# Interface mutations in a minibinder against a Nocardiopsis subtilisin inhibitor domain-containing protein

Target sequence: MSICKTFGAVAGAFVIAATMFTGTANAATLETVDADASATYWLAVVPGSLTDPDRPLDWSQATSVTLNCDPATGDHPNPKAACDLIEKSGSIASIEKGAICPKIYMPVTAFASGGEQYRETYPNKVCLNSDKGAVYQF

Starting binder sequence: DEEFIREVIKLLDEVKETENNKGKLKEVKRLLEKIRKSKGLSPKEEFEVVKESLNEIMNILFDLYFDNPENRKVILKIILKIDGYFKWYAAAHQ

Folding the sequences together gives this model.
């Protein structure tokens, strides 16, 4: 069974730091989000809002990564920084909010699955980055 | 496309159906059938139907993911499968 778009058979191609499109890892990577999911996350940033009907979520423009903690790996661009922040805070939801949030309305919604069930809409990507640091910086 | 839809339906059938989730599961299946039927449309019309339907399926699946903890593992499998297909489909038709 293959959703292999030449990138290996797993939908999310998760390669070691592969920066090519193939956004899919080798075939085994997606399928290994498993029973130890407490340290493995699928993270997504989706344009749009959970609540504003004029700005519905647009999954066709979403970015997503896999993040493993212990050890800090995955196709996230900076796994160690993201994992350290989650551990320091106890959860993605608990990360201490930043102070920078410009008054620009281009909403995005952050999602986490696996190790945590988290979703939150921000007025823009800058507000998200200020509040969640490296975790959603992809 | 037919294989993708069959695989998603097979995974949906593994979801333990409840009164709280059966309406949403039915709607996901309806949207998958809508995608299947879109193959008779012009390429531009098909693209819009597929894009809109996959987007709505993802929204429904994430609501289920958060509201339906006993099924999270299988729902996440479906989400990942659809996300991969959607990214491929969007890239192939853009």
């Amino acid at each position: 069974m293959s959703i292999c778009k030449t990138f290996g058979a797993v939908a999310g191609a998760f390669v070691i730091a592969a920066t090519m499109f193939t956004g899919t890892a080798n075939a085994a990577t997606l399928e290994t989000v498993d029973a130890d999911a407490s340290a493995t996350y699928w993270l997504a940033v989706v344009p749009g809002s959970l609540t504003d009907p004029d700005r519905p979520l647009d999954w066709s423009q979403a970015t997503s990564v896999t993040l493993n903690c212990d050890p800090a790996t995955g196709d996230h661009p900076n796994p160690k920084a993201a994992c350290d922040l989650i551990e320091k805070s106890g959860s993605i939801a608990s990360i201490e909010k930043g102070a920078i949030c410009p008054k620009i309305y281009m909403p995005v919604t952050a999602f986490a699955s696996g190790g945590e069930q988290y979703r939150e809409t921000y007025p823009n990507k800058v507000c998200l980055n200020s509040d969640k640091g490296a975790v959603y910086q992809f | 496309d037919e294989e993708f839809i069959r695989e998603v339906i097979k995974l949906l059938d593994e979801v333990k159906e409840t009164e709280n989730n059966k309406g949403k599961l039915k709607e996901v299946k309806r949207l998958l059938e809508k995608i299947r039927k879109s193959k008779g449309l012009s390429p531009k019309e098909e693209f819009e139907v597929v894009k809109e339907s996959l987007n709505e399926i993802m929204n429904i699946l994430f609501d289920l993911y958060f509201d339906n903890p006993e099924n999270r593992k299988v729902i996440l499998k479906i989400i990942l499968k659809i996300d991969g297909y959607f990214k491929w489909y969007a890239a192939a038709h853009q």

The site on the target, a subtilisin inhibitor domain-containing protein from Nocardiopsis, comprised a strand surface bearing W42, S64, F111, S113 and R119, a loop spanning L57 to A62, and a second loop around Q117. The 94-residue binder met it with helices 3 and 4.

All structures and binding effects described here came from computation, not measurement. Each step was made on the best design so far, termed the incumbent, and compared with it. Residues below belong to the binder unless assigned to the target.

## Contacts around target S113 and R119

The first step was E3N/L76F, which left predicted binding about the same. Position 3, in helix 1, had no stable contact in either form. L76 in helix 4 lay against target S113, and the larger phenylalanine also reached target W42 and G114. The wider contact brought the pair no evident advantage, and the starting design remained the incumbent.

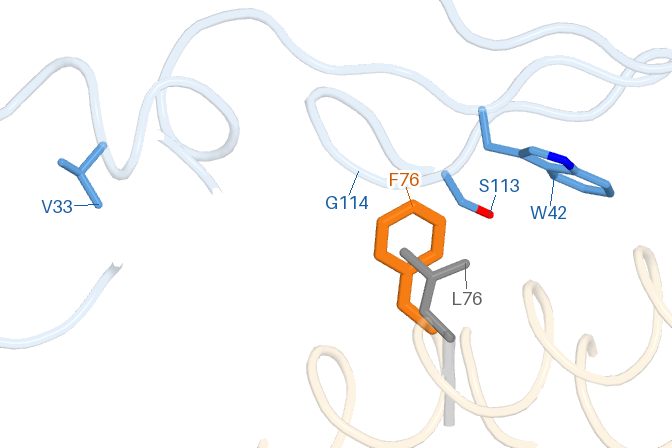
L76F beside target V33, W42, S113 and G114, with the old side chain in gray, the new one in orange and target residues in blue. Here and below, any dashes link polar atoms that lie close in one sampled model; some don't hold up in repeat predictions, and the text doesn't count them.

Per the model, D63N/I82V probably raised affinity. In helix 3, the salt bridge from D63 to target R119 became a hydrogen bond from the neutral amide, while position 82 made no sustained contact before or after. These contacts did not explain the gain, and neither mutation could be credited alone. Both were carried forward.

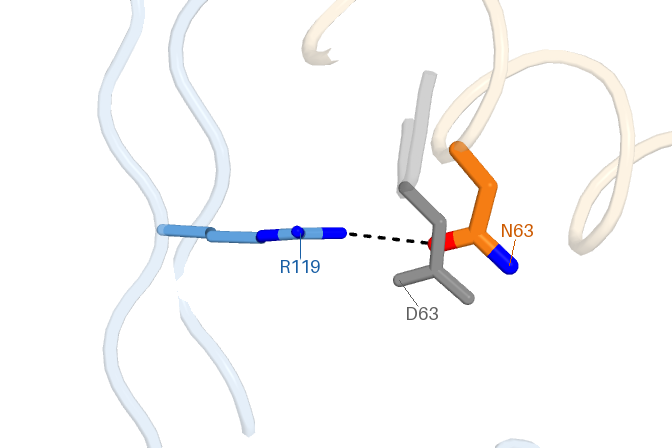
D63N beside target R119.

Relative to the incumbent, F66E/L76Q greatly weakened the predicted association. The F66 ring had rested across target Q117, Y118 and R119; glutamate formed a salt bridge to target R119 but lost Y118. Q76 added a hydrogen bond to target S113, and R72 replaced Y65 as a hydrogen-bond partner of target Q117. The new polar contacts may have been too little compensation for two hydrophobic side chains, and the pair was dropped.

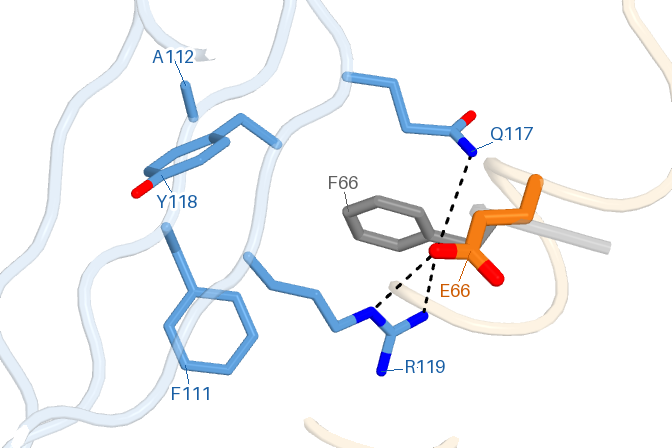
F66E among target F111, A112, Q117, Y118 and R119.

## Helix 4 and the hydrogen bond to target W59

Modelled binding deteriorated sharply after K81R/K87H, which was not retained. K81 had only grazed target F7, whereas K87 had hydrogen-bonded to target S64. A shorter, mostly neutral histidine might not reproduce the reach of lysine, but the variant could not be placed reliably on the target, so the cause remained uncertain.

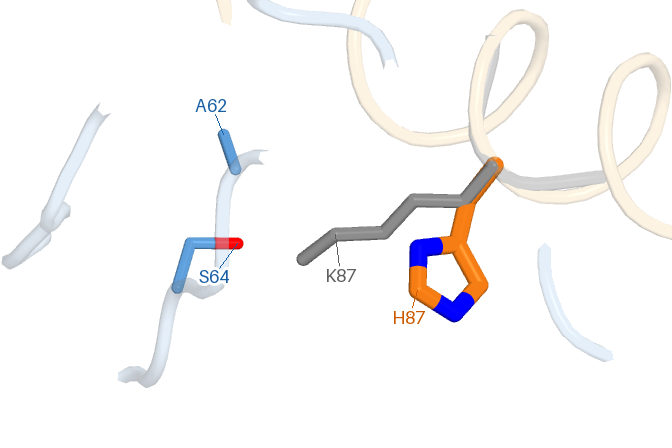
K87H near target A62 and S64, with the variant overlaid on the earlier design's pose.

With N59H/L80P, the binder was predicted to be far poorer than the incumbent. Histidine lost the hydrogen bond from N59 to target W59 and only brushed that loop. P80 still touched target W42, as leucine had, but proline lacks a backbone amide hydrogen and may have destabilized helix 4. The two effects were not separated, and neither mutation was kept.

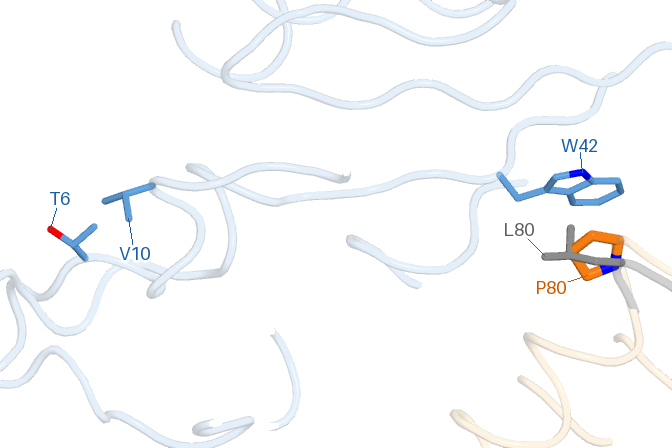
L80P with target T6, V10 and W42.

Against the incumbent, the K73L variant lost heavily on predicted affinity and was discarded. The mutation removed a positive charge from helix 4, yet neither lysine nor leucine held a consistent target contact in this comparison. The contacts at this step therefore offered no explanation.

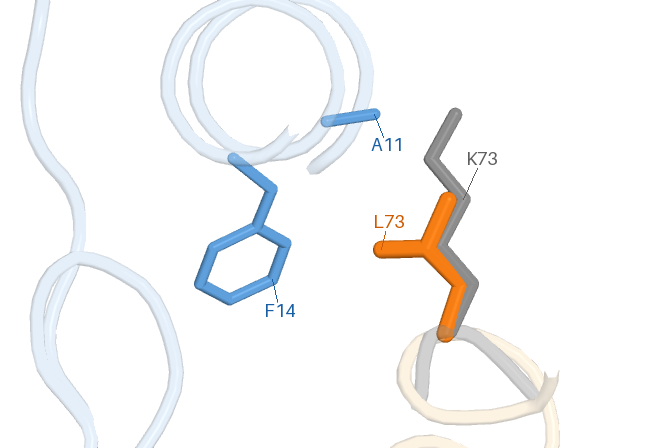
K73L near target A11 and F14, with the old binder overlaid on the new pose.

The next step, N59F/R72Y, severely impaired computed binding. Phenylalanine could not supply the hydrogen bond that N59 had made to target W59, and tyrosine replaced a flexible, charged side chain that had lain against target Q117. No dependable binding geometry emerged, leaving the role of each aromatic ring unresolved. The incumbent stood.

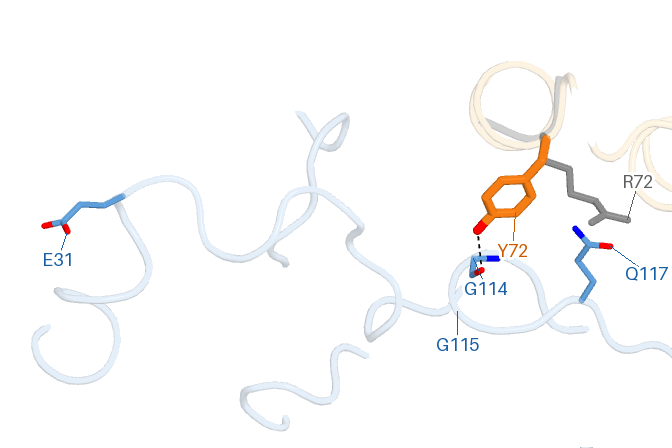
R72Y with target E31, G114, G115 and Q117.

## The aromatic patch of target W42, W59 and F111

According to the model, F62M/N63D probably boosted affinity. Methionine preserved the contacts of F62 with target W42, W59 and F111, and its flexible thioether chain may have fitted more easily among those rings. N63D restored the starting aspartate and its salt bridge to target R119. Either could have contributed, although position 63 had now changed in both directions within favorable pairs, leaving no clear preference there. The new incumbent carried F62M/I82V relative to the start.

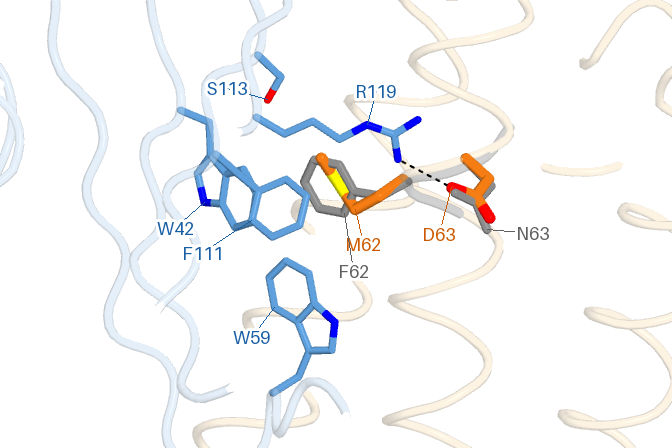
F62M/N63D with target W42, W59, F111, S113 and R119.

Compared with this incumbent, L80I/K87R did not appreciably alter the modelled association and was not adopted. Isoleucine maintained the hydrophobic contact with target W42. Arginine exchanged the lysine's hydrogen bond to target S64 for bonds to the backbone of target W59 and A62. Both mutations conserved side-chain character, which plausibly accounted for the tolerance.

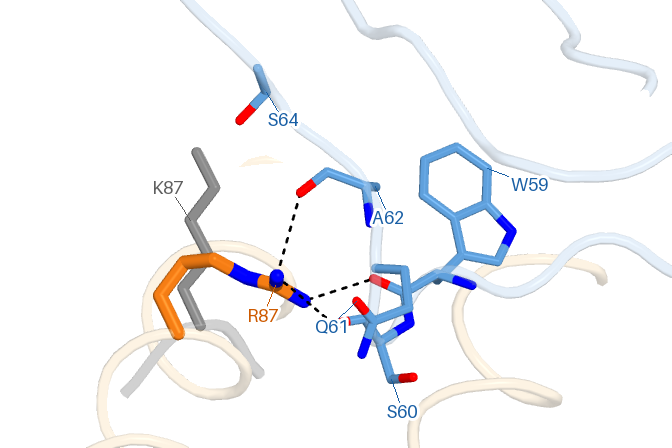
K87R beside target W59, S60, Q61, A62 and S64.

Predicted binding fell steeply after N55V/F66V. N55 had hydrogen-bonded to the backbone of target L57 and W59, and F66 had covered target Q117 through R119. Valine offers neither an amide nor a broad ring, and its branching suits helices poorly. Any of these factors could have mattered, but the variant had no trustworthy pose in which to check them. It was set aside.

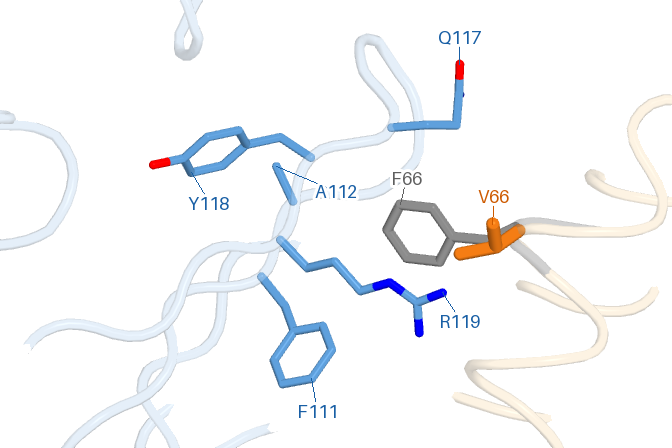
F66V near target F111, A112, Q117, Y118 and R119, with the variant overlaid on the earlier design's pose.

M58F/L76T gave what the model rated a much poorer binder, and the incumbent was retained. F58 extended the methionine's contact with target W59 to W42, while position 76 only skimmed target S113 and G114 in either form. D83 gained a hydrogen bond to target W42, but D63 lost its salt bridge to target R119 and Y65 its hydrogen bond to target Q117. The pair may thus have disturbed the seating of helix 3.

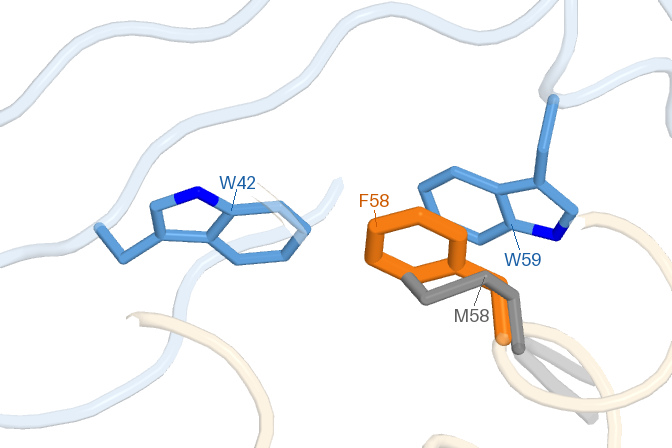
M58F beside target W42 and W59.

Against the incumbent, M62F/L80Y lost by a wide margin on computed affinity and was rejected. Position 62 still contacted target W42, W59 and F111, and position 80 still contacted target W42, so the contact partners did not account for the loss. Crowding from two bulkier side chains around the same tryptophan was one possibility.

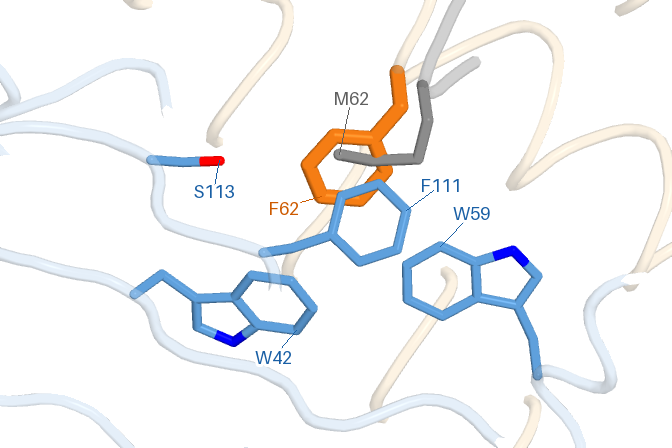
M62F among target W42, W59, F111 and S113.

The following step, D83Y, improved predicted binding. Aspartate had touched target W42 and hydrogen-bonded to target S64. Tyrosine kept both interactions, added packing against target W59, A62 and S64, and hydrogen-bonded to the backbone of target A62. Elsewhere, Y65 reached target F111, and K87 bonded to the backbone of target S60 and A62. A ring tipped with a hydroxyl apparently suited this boundary between tryptophans and polar groups better than a short carboxylate did. D83Y joined the incumbent.

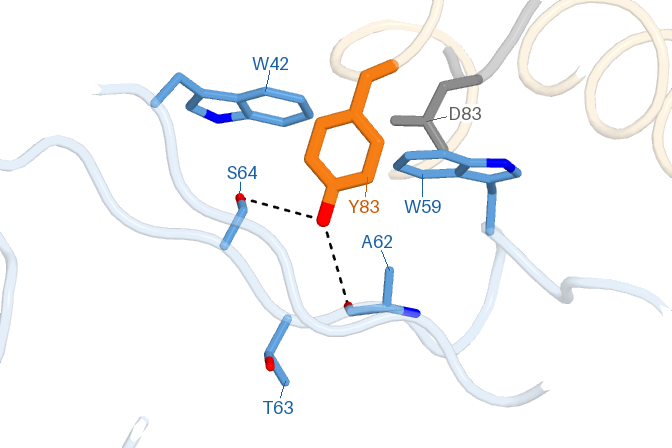
D83Y with target W42, W59, A62, T63 and S64.

## The binder periphery and the target loop around W59

Per the model, I9L/N20S probably left affinity unchanged, and it was not carried forward. Neither position 9 in helix 1 nor position 20 in a loop engaged the target persistently, before or after mutation. The pose shifted and M62 lost a contact with target L57, at no apparent cost.

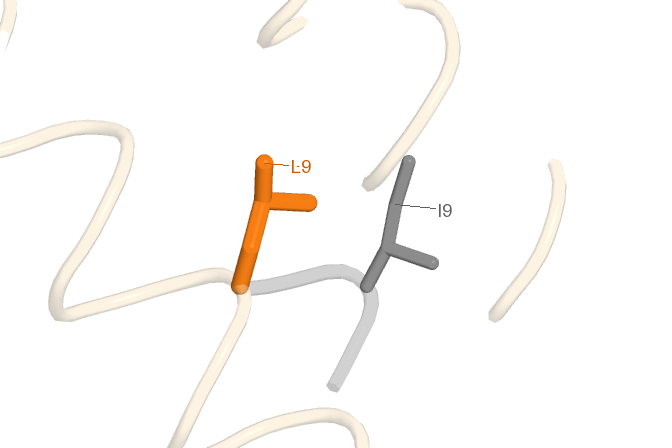
I9L, with no target residue near enough to be drawn.

Relative to the incumbent, N59V made little difference to the predicted association and was not kept. Valine stayed against target L57 but gave up the hydrogen bond to target W59. M62 also lost contact with target L50 and L57, and Y65 with target F111. The hydrogen bond thus appeared dispensable in this background, suggesting that the earlier losses involving N59H and N59F arose from their bulk or their accompanying mutations.

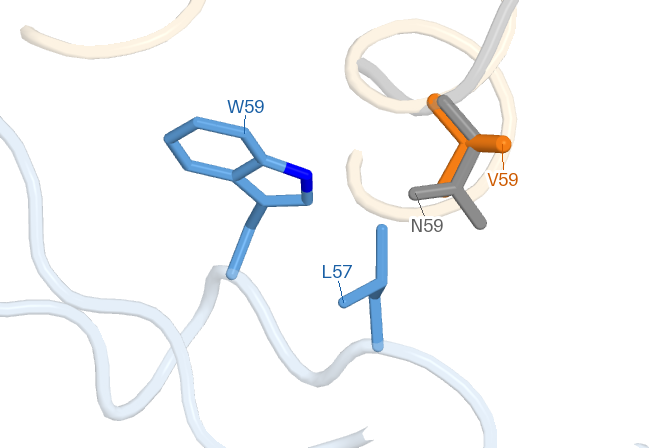
N59V beside target L57 and W59.

Computed binding remained comparable after K51L, and the incumbent stayed in place. The helix 3 lysine had made only glancing contact with target S60, and leucine made no lasting contact, consistent with a peripheral position that contributed little.

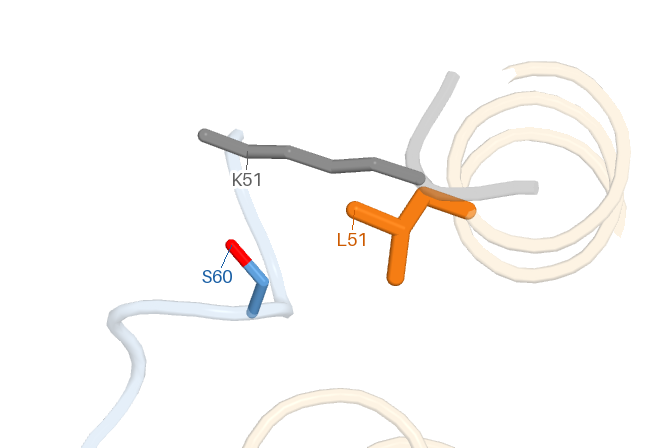
K51L near target S60.

With N55W/K73V, the binder was expected to be far weaker than the incumbent. W55 lay against target L57 and D58 and kept the hydrogen bond to the target L57 backbone, but lost the asparagine's bond and packing with target W59. V73 removed a salt bridge that K73 made to target D34 in this incumbent. Contacts from M62 to target L57 and from Y65 to target F111 also disappeared. The earlier K73L result suggested a role for the lysine, but the loss could not be divided between the two mutations. Neither was retained.

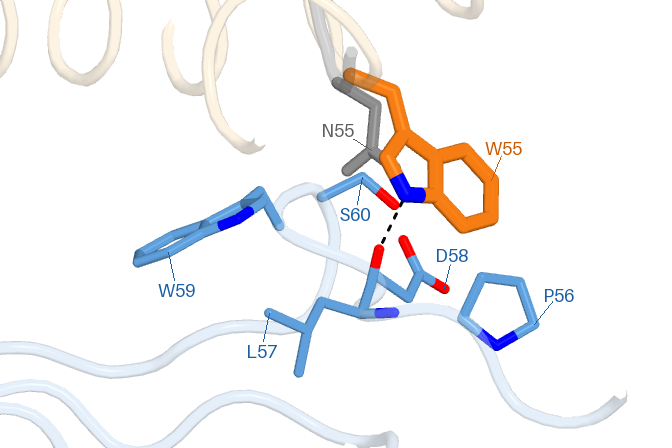
N55W beside target P56, L57, D58, W59 and S60.

## The complete interface

The best design of the series carried F62M/I82V/D83Y. It was predicted to bind far better than the starting design, and its interface was modelled with confidence.

Final binder sequence: DEEFIREVIKLLDEVKETENNKGKLKEVKRLLEKIRKSKGLSPKEEFEVVKESLNEIMNILMDLYFDNPENRKVILKIILKVYGYFKWYAAAHQ

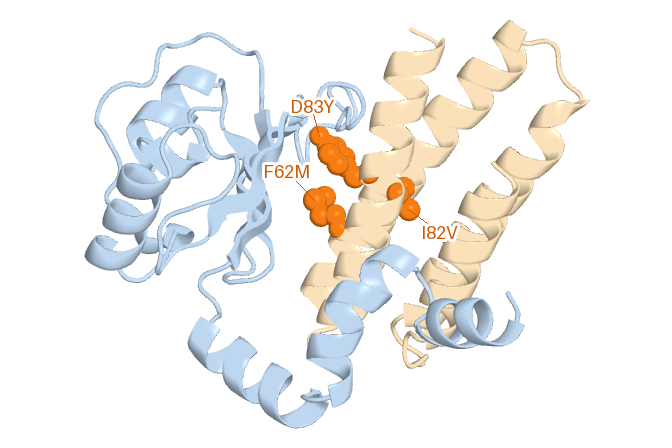
The final complex, with the target in pale blue, the binder in pale orange and side chains that differ from the start as orange spheres.

The predictions favored a binder that covered target W42, W59 and F111 with moderately sized hydrophobic side chains (M58, M62, I79 and leucine or isoleucine at 80), supported by F86. Tyrosine at 83, combining ring packing with hydrogen bonding, gave the only gain traced to a single mutation. Around this patch, the favored arrangement had aromatic Y65 and F66 by target Q117, aspartate or asparagine at 63 facing target R119, and lysine at 73 near target D34. The amide of N55 and a long basic residue at 87 held the backbone of the target W59 loop.

Position 59 accepted asparagine or valine, and positions 3, 9, 20 and 51 tolerated the mutations tested. The predictions disfavored aliphatic replacements of K73. On the less direct evidence of paired mutations, they also disfavored replacing N55 or F66, proline or tyrosine at 80, rings at 58, 59 or 72, polar residues at 76, and histidine at 87.